# Mutating a nanobody against an eIF4G1-like protein

The target is eukaryotic translation initiation factor 4 gamma 1-like, from Bilateria.

Target sequence: MCLCVQANLDEQQMSSNMLVRALMTCICQSAIIYETPNKVDAAKISKRAKVLQKYLSDDKKELQALYALQALMVELEQPANLLRMFFDSLYDEDVIKEEAFYKWESSKDPAEQQGKGVALKSVTAFFTWLREAEDEDESDNS

Starting nanobody, numbered sequentially like the target: QVQLQESGGGLVQAGGSLRLSCAASGNIDSDEFMGWYRQAPGKEREFVAAILSSKTRVYADSVKGRFTISRDNAKNTVYLQMNSLKPEDTAVYYCASFDYDYWGQGTQVTVSS

The predicted pose of the binder on its target:
Amino acid sequence: MCLCVQANLDEQQMSSNMLVRALMTCICQSAIIYETPNKVDAAKISKRAKVLQKYLSDDKKELQALYALQALMVELEQPANLLRMFFDSLYDEDVIKEEAFYKWESSKDPAEQQGKGVALKSVTAFFTWLREAEDEDESDNS
Amino acid sequence: QVQLQESGGGLVQAGGSLRLSCAASGNIDSDEFMGWYRQAPGKEREFVAAILSSKTRVYADSVKGRFTISRDNAKNTVYLQMNSLKPEDTAVYYCASFDYDYWGQGTQVTVSS
């Protein structure tokens, strides 16, 4: 699939991506406890988990939401541990599934590279844990 | 528990204006994510606008610059100001609460050329 096809997304798809990104940004911003260090109020994520689950309707929308969260970290100047805390909450609430996390991890989309290196470093432990959980599920298969 | 009641629809000539209202009753938080969708005959329901906070408003590209969403928390009401209306804006407009997936019954907007 060439980039030019994606650049010609219809208005409904573009509006849906915009809505998804705005929802993620707004919900996550509202959940930040501005202390030293910054923290995530998991209850505020949990309160809106069903809204996120509904609008993050496939892995492409989940990826858009992760890009919005990446951009939020850039805006906040990369607070320590904040992105990892969000990843923990979003996984626990089944808002973002492992496939989308892996797609974000490996993504090379040139439009979404700002802050990606720092973000990747900040969530190394999350991905280590995620891969271990996947391996454990496979080995339990009888 | 929560009811959403749209009003303000009607017939208007192209280039005209309408203001839709969505009154919410019941236990709805003042910080609830609210918005508007519309559905023209034979088409899928499409997103129009949302208000997510006092600082966060989202618009579909087709209405950006012409429509304005706002909220009056004292009246528990969300508004959609629609300016520079086009025949393509003809649809049933639905108010929605995103948090609890509540929908109004819709109000018809008809824009004649």

All structures and binding effects here, however plausible, are computed rather than measured.

## Mutant 1

The nanobody takes Glu32 to Asp, Phe98 to Leu and Asp101 to Gly. Glu32 grazes the target's Arg48, while in CDR3 Phe98 rests on target Leu19 and Tyr55, and Asp101 forms a salt bridge with target Lys54.

Computed binding goes down, leaving the starting design as the incumbent. Leu98 only brushes target Val51 and Tyr55, glycine cannot pair with Lys54, and the binder's Asp31 loses its bridge to target Lys47. Thinner packing and lost charge pairs probably both contribute.

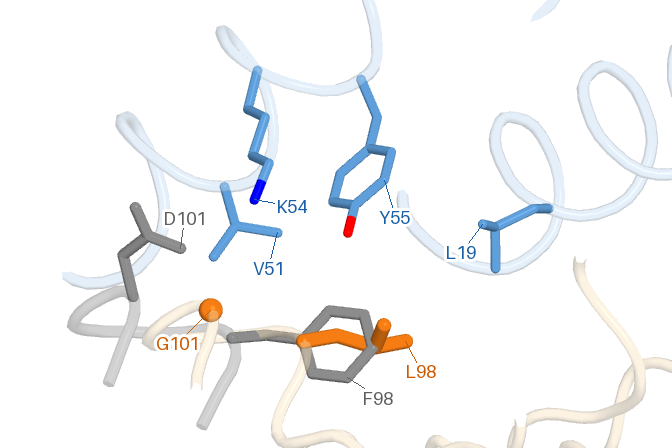
Phe98 to Leu and Asp101 to Gly near target Leu19, Lys54 and Tyr55, with old side chains gray, new ones orange and target residues blue. Dashes in these pictures mark polar contacts in a single prediction; the text follows the consensus of the predictions, so the two can differ.

## Mutant 2

This mutant combines Asp29 to Asn, Asp31 to Gln, Leu52 to Trp and Asp99 to Glu. The aspartates pair with the target's Lys47 or Arg48, and Leu52 in CDR2 covers its Ala22, Leu23 and Cys26.

The set is predicted to destabilize the complex severely, and no reliable pose emerges. Neutralizing CDR1's acids beside a basic patch could be responsible, as could tryptophan's bulk.

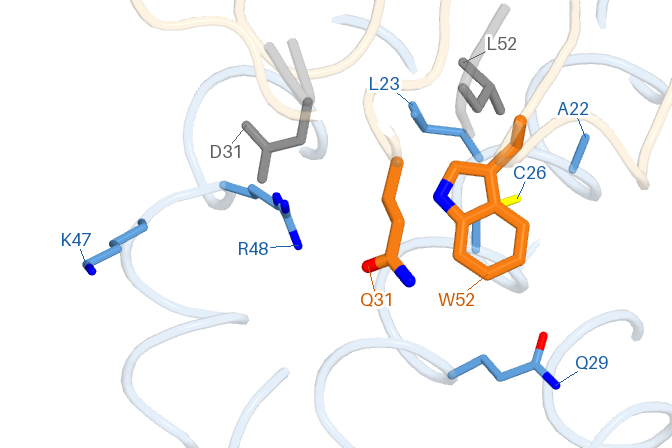
Leu52 to Trp and Asp31 to Gln near target Ala22, Cys26, Lys47 and Arg48.

## Mutant 3

The mutations are Ser30 to Asp, Thr56 to Met, Phe98 to Ile and Asp99 to Glu. Ser30 and Thr56 make no lasting contact; Phe98 lies on target Leu19 and Tyr55, and Asp99 on target Val51 and Arg48.

Computed binding goes up, and this becomes the incumbent. Met56 reaches the target's Ala22, Thr25 and Cys26, plausibly burying more helix surface than threonine could. Ile98 keeps Tyr55, Glu99 keeps the Arg48 bridge, and Asp30 finds no steady partner.

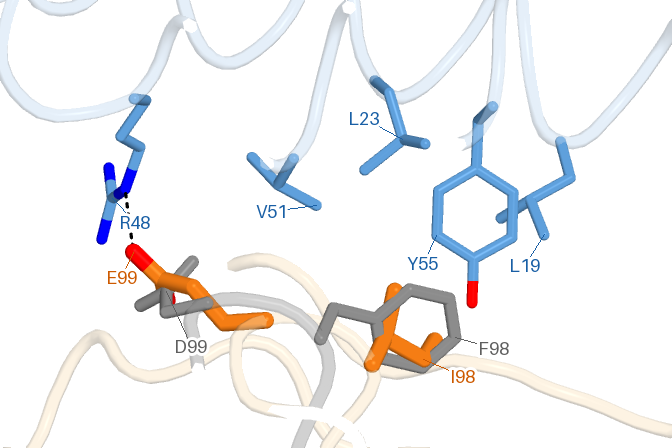
Phe98 to Ile and Asp99 to Glu beside target Leu19, Arg48, Val51 and Tyr55.

## Mutant 4

Next come Phe33 to Pro, Leu52 to Gly and Tyr59 to Asp. Phe33 in CDR1 sits against target Leu23, Cys26, Ile27 and Arg48, Leu52 covers the adjoining surface, and Tyr59 skims target Met18.

Computed binding falls steeply, with no dependable docking. Proline and glycine likely strip away the hydrophobic center of the interface, and may also distort their loops.

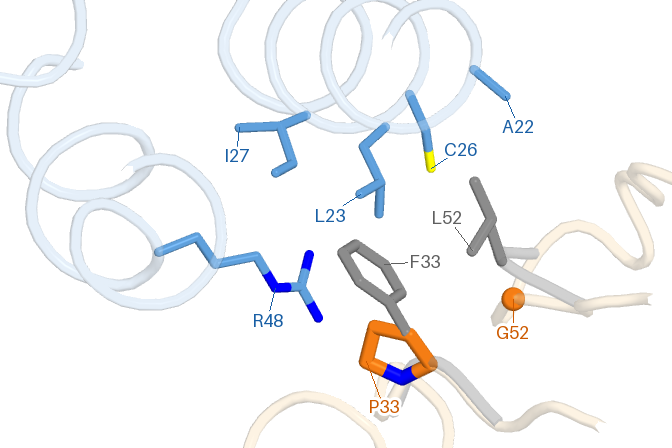
Phe33 to Pro and Leu52 to Gly, overlaid on the parent's pose near target Leu23, Cys26 and Ile27.

## Mutant 5

Asp31 to Asn and Phe33 to Lys accompany Ala50 to Thr and Ser53 to Thr. Asp31 bridges to target Arg48, Phe33 occupies the nonpolar patch, and Ala50 and Ser53 lightly touch target Leu19 and Cys26, respectively.

A large destabilization is predicted, and the pose is uncertain. Lysine is my main suspect, since it would put positive charge on a greasy surface close to Arg48.

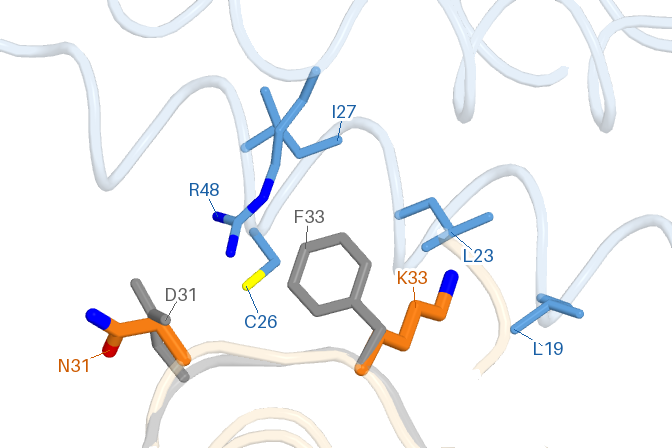
Asp31 to Asn and Phe33 to Lys, overlaid on the parent's pose near target Leu23, Ile27 and Arg48.

## Mutant 6

Here we have Asp31 to Gln, Phe33 to Leu, Tyr59 to Val and Glu99 to Met. Both acids pair with target Arg48, Phe33 contacts target Leu23 and its neighbors, and Tyr59 is peripheral.

Computed binding is essentially unchanged, so the incumbent stays. In a shifted pose, Leu33 covers target Ala22, Leu23 and Cys26, and Met99 lies along target Cys26, Ile27, Ser30 and Arg48. New packing seems to offset the lost salt bridges and the binder's reduced contact through Leu52 and Met56.

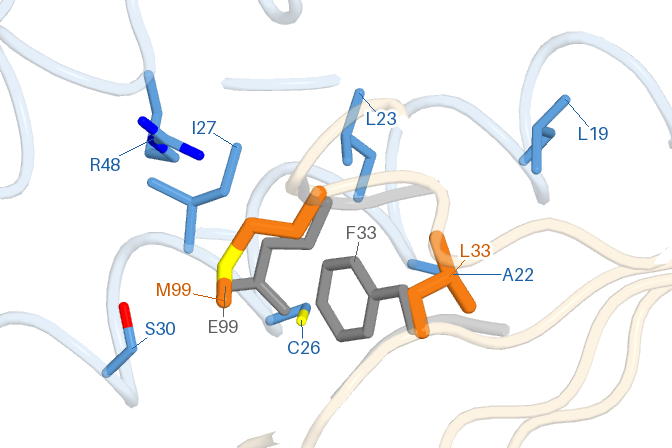
Phe33 to Leu and Glu99 to Met near target Leu23, Cys26 and Arg48, with the parent overlaid on the new pose.

## Mutant 7

The binder receives Asp31 to Leu, Glu32 to Arg and Tyr100 to Asn. Only Asp31, bonded to target Arg48, has a steady partner beforehand.

These are predicted to stabilize the complex and are carried forward. The pose shifts: Arg32 hydrogen-bonds to target Gln29 and the Cys26 backbone, Asn100 bonds to Arg48, and Leu31 has no regular contact. The binder's Asp30 now bridges target Lys47 and Arg48, apparently taking over from Asp31.

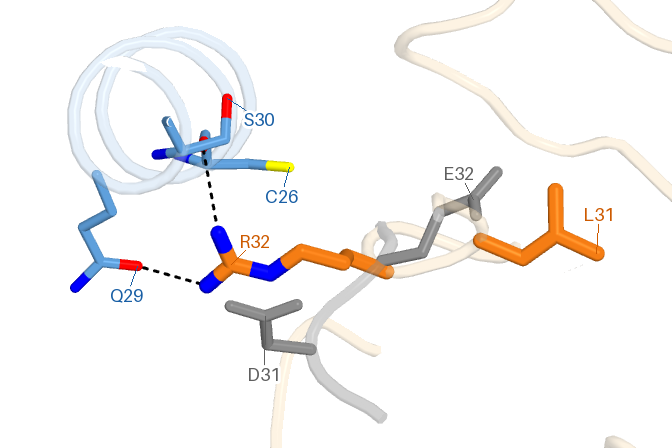
Glu32 to Arg and Asp31 to Leu near target Cys26, Gln29 and Ser30, with the parent overlaid on the new pose.

## Mutant 8

Phe33 to Leu returns, with Met34 to Ile and Arg57 to Ile. Phe33 currently spans target Leu19, Ala22, Leu23 and Cys26; Met34 has no stable contact, and Arg57 grazes target Met18.

Up goes computed binding, making this the incumbent. Leu33 keeps the same patch except for Leu19, and neither isoleucine engages the target. The contacts do not explain the gain.

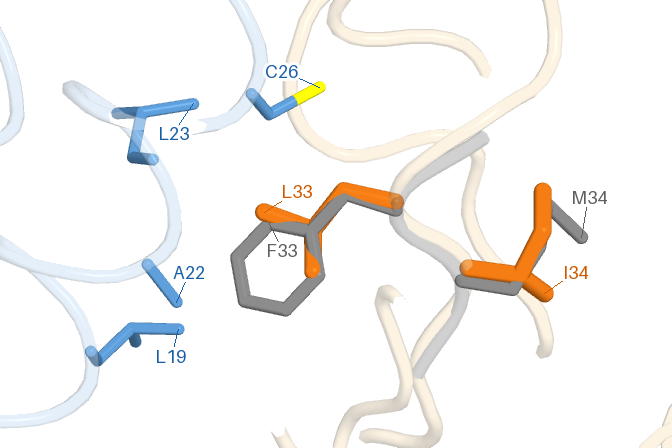
Phe33 to Leu and Met34 to Ile, shown with target Leu19, Ala22, Leu23 and Cys26.

## Mutant 9

Leu33 to Ile, Ile98 to Val and Asp101 to Asn are all conservative. Leu33 holds the target's Ala22 patch, Ile98 meets its Tyr55, and Asp101 contacts its Val51 and Lys54.

Computed binding drops sharply, and no convincing pose is found. Branching near the backbone at 33, shorter reach at 98 and lost charge at 101 could each matter.

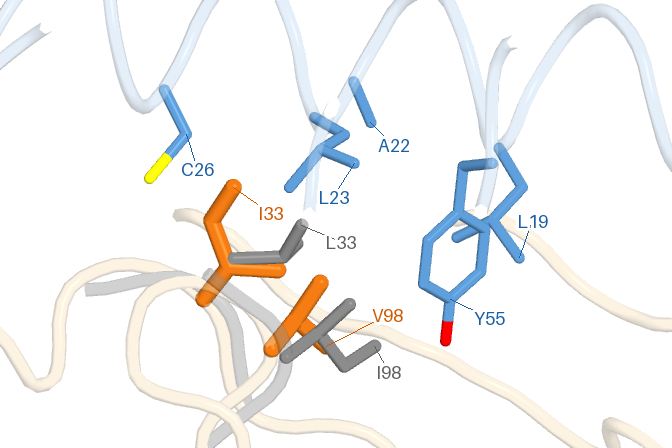
Ile98 to Val and Leu33 to Ile, overlaid on the parent's pose near target Leu23, Cys26 and Tyr55.

## Mutant 10

Val58 to Ala joins Ile98 to Phe, Glu99 to Asp and Asn100 to Tyr. Val58 touches target Met18 and Leu19, Ile98 target Tyr55, Glu99 target Cys26, Ile27 and Arg48, and Asn100 that same arginine.

The combination is predicted to destabilize the complex greatly. Phe98 trades Tyr55 for Leu19, Tyr100 packs instead of hydrogen-bonding, and the binder's Asp30 loses target Lys47. Although Asp99 gains a bridge to Arg48, the original CDR3 residues seem ill suited to this pose.

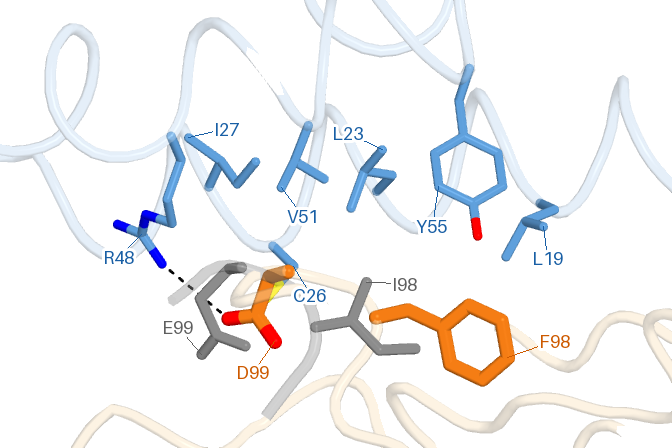
Glu99 to Asp and Ile98 to Phe among target Leu19, Ile27, Arg48 and Tyr55.

## Mutant 11

Now it is Leu33 to Val, Ile98 to Leu and Asn100 to Trp. The old residues contact the target's Ala22 patch, Tyr55 and Arg48, respectively.

Computed binding goes far down, without a trustworthy pose. Valine may underfill the patch, and tryptophan lacks the carbonyl with which asparagine can accept arginine's hydrogen bond.

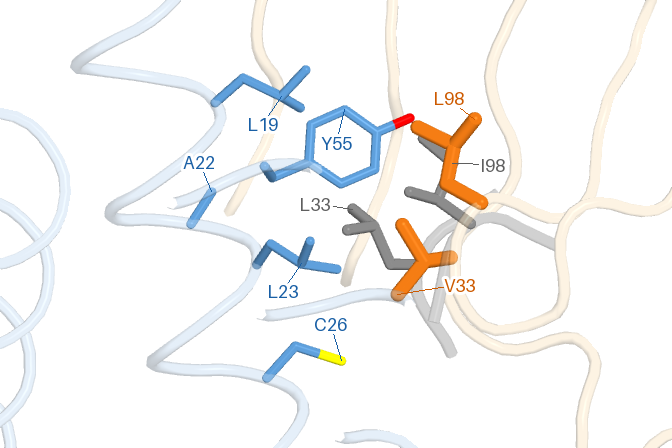
Leu33 to Val and Ile98 to Leu near target Ala22, Leu23, Cys26 and Tyr55.

## Mutant 12

This mutant carries Asp30 to Glu, Met56 to Tyr and Glu99 to Asp. Asp30 bridges target Lys47 and Arg48, Met56 lies on target Ala22 and Thr25, and Glu99 reaches Arg48.

The prediction is a strongly destabilized complex. Both new acids miss Arg48, Tyr56 merely skims Thr25, and the binder's Arg32 loses its bond to target Gln29. With charge unchanged, side-chain length and shape are the likely issue.

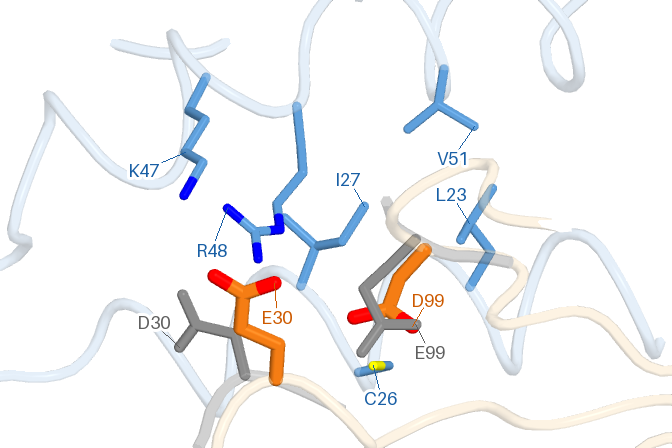
Glu99 to Asp and Asp30 to Glu near target Ile27, Lys47 and Arg48.

## Mutant 13

Arg32 to Asp is paired with Ile98 to Phe and Glu99 to Asp. Arg32 bonds to target Gln29, while the CDR3 pair contacts the target's Tyr55, Cys26, Ile27 and Arg48.

Computed binding plunges, and the placement is unreliable. Aspartate probably cannot reach Gln29, and the CDR3 reversions repeat those in mutant 10.

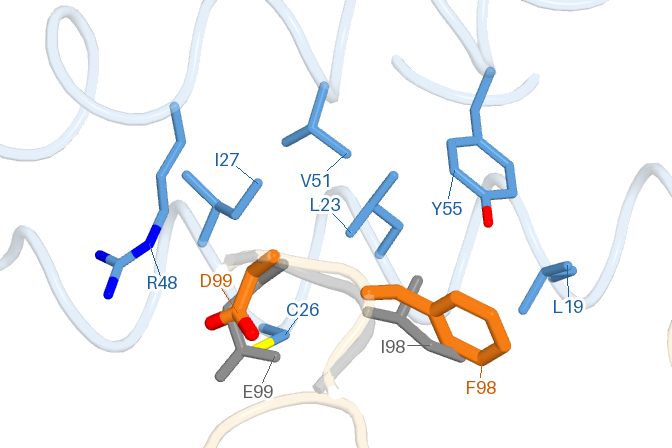
Glu99 to Asp and Ile98 to Phe, overlaid on the parent's pose near target Ile27, Arg48 and Tyr55.

## Mutant 14

The mutations are Asp30 to Leu, Leu33 to Phe and Asn100 to Arg. Asp30 and Asn100 both engage target Arg48, Asp30 also holds target Lys47, and Leu33 covers the nonpolar patch.

Together they are predicted to destabilize the complex heavily. The pose moves, Leu30 finds no partner, Phe33 misses target Cys26, and Arg100 sits near Arg48. Lost attraction and added repulsion likely outweigh a new bridge from the binder's Glu99 to Arg48.

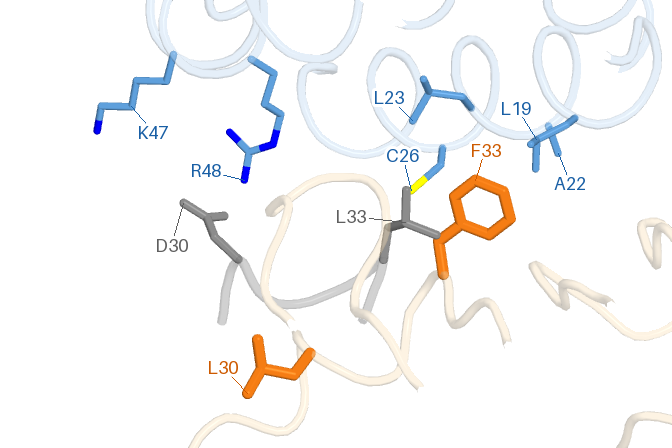
Leu33 to Phe and Asp30 to Leu near target Leu23, Cys26, Lys47 and Arg48.

## Mutant 15

Arg32 to Asp and Leu33 to Phe come with Asp101 to Gly. The original side chains contact the target's Gln29, Ala22 patch and Lys54, respectively.

Computed binding goes down a long way, and no pose is credible. Removing polar anchors from both CDR1 and CDR3 is a plausible cause.

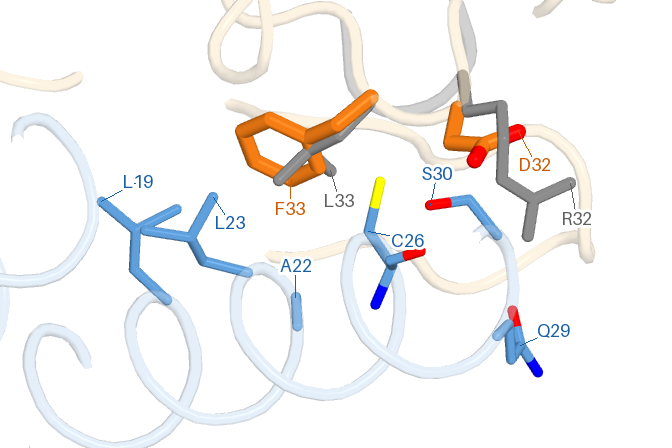
Leu33 to Phe and Arg32 to Asp, overlaid on the parent's pose near target Leu23, Cys26 and Gln29.

## What the target wants

The best design is mutant 8, which also inherits the mutations of mutants 3 and 7. It has a confidently modelled interface and far better computed binding than the start.

Its sequence: QVQLQESGGGLVQAGGSLRLSCAASGNIDDLRLIGWYRQAPGKEREFVAAILSSKMIVYADSVKGRFTISRDNAKNTVYLQMNSLKPEDTAVYYCASIENDYWGQGTQVTVSS

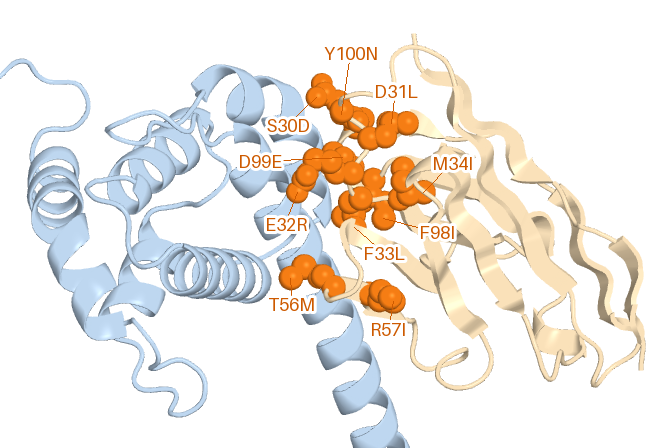
The whole final complex, with the target pale blue, the binder pale orange and side chains that differ from the start as orange spheres.

The predictions favor a hydrophobic center with polar edges, though no mutation was tested alone. The binder's Leu33, Phe47, Leu52, Met56 and Val58 cover the target helix from Met18 to Cys26. Target Tyr55 takes packing from Ile98 and a hydrogen bond from framework Tyr37.

Around this center, the models favor binder acids facing target bases: Asp30 at Lys47 and Arg48, and Asp101 at Lys54. The binder's long Glu99 packs against target Cys26, Ile27 and Arg48, while Asn100 and Arg32 hydrogen-bond to target Arg48 and Gln29, respectively.

The predictions argue against proline, lysine or beta-branched residues at binder position 33, glycine or tryptophan at 52, shortening Glu99, neutralizing Asp30 or Asp101, and placing positive charge beside the target's Arg48.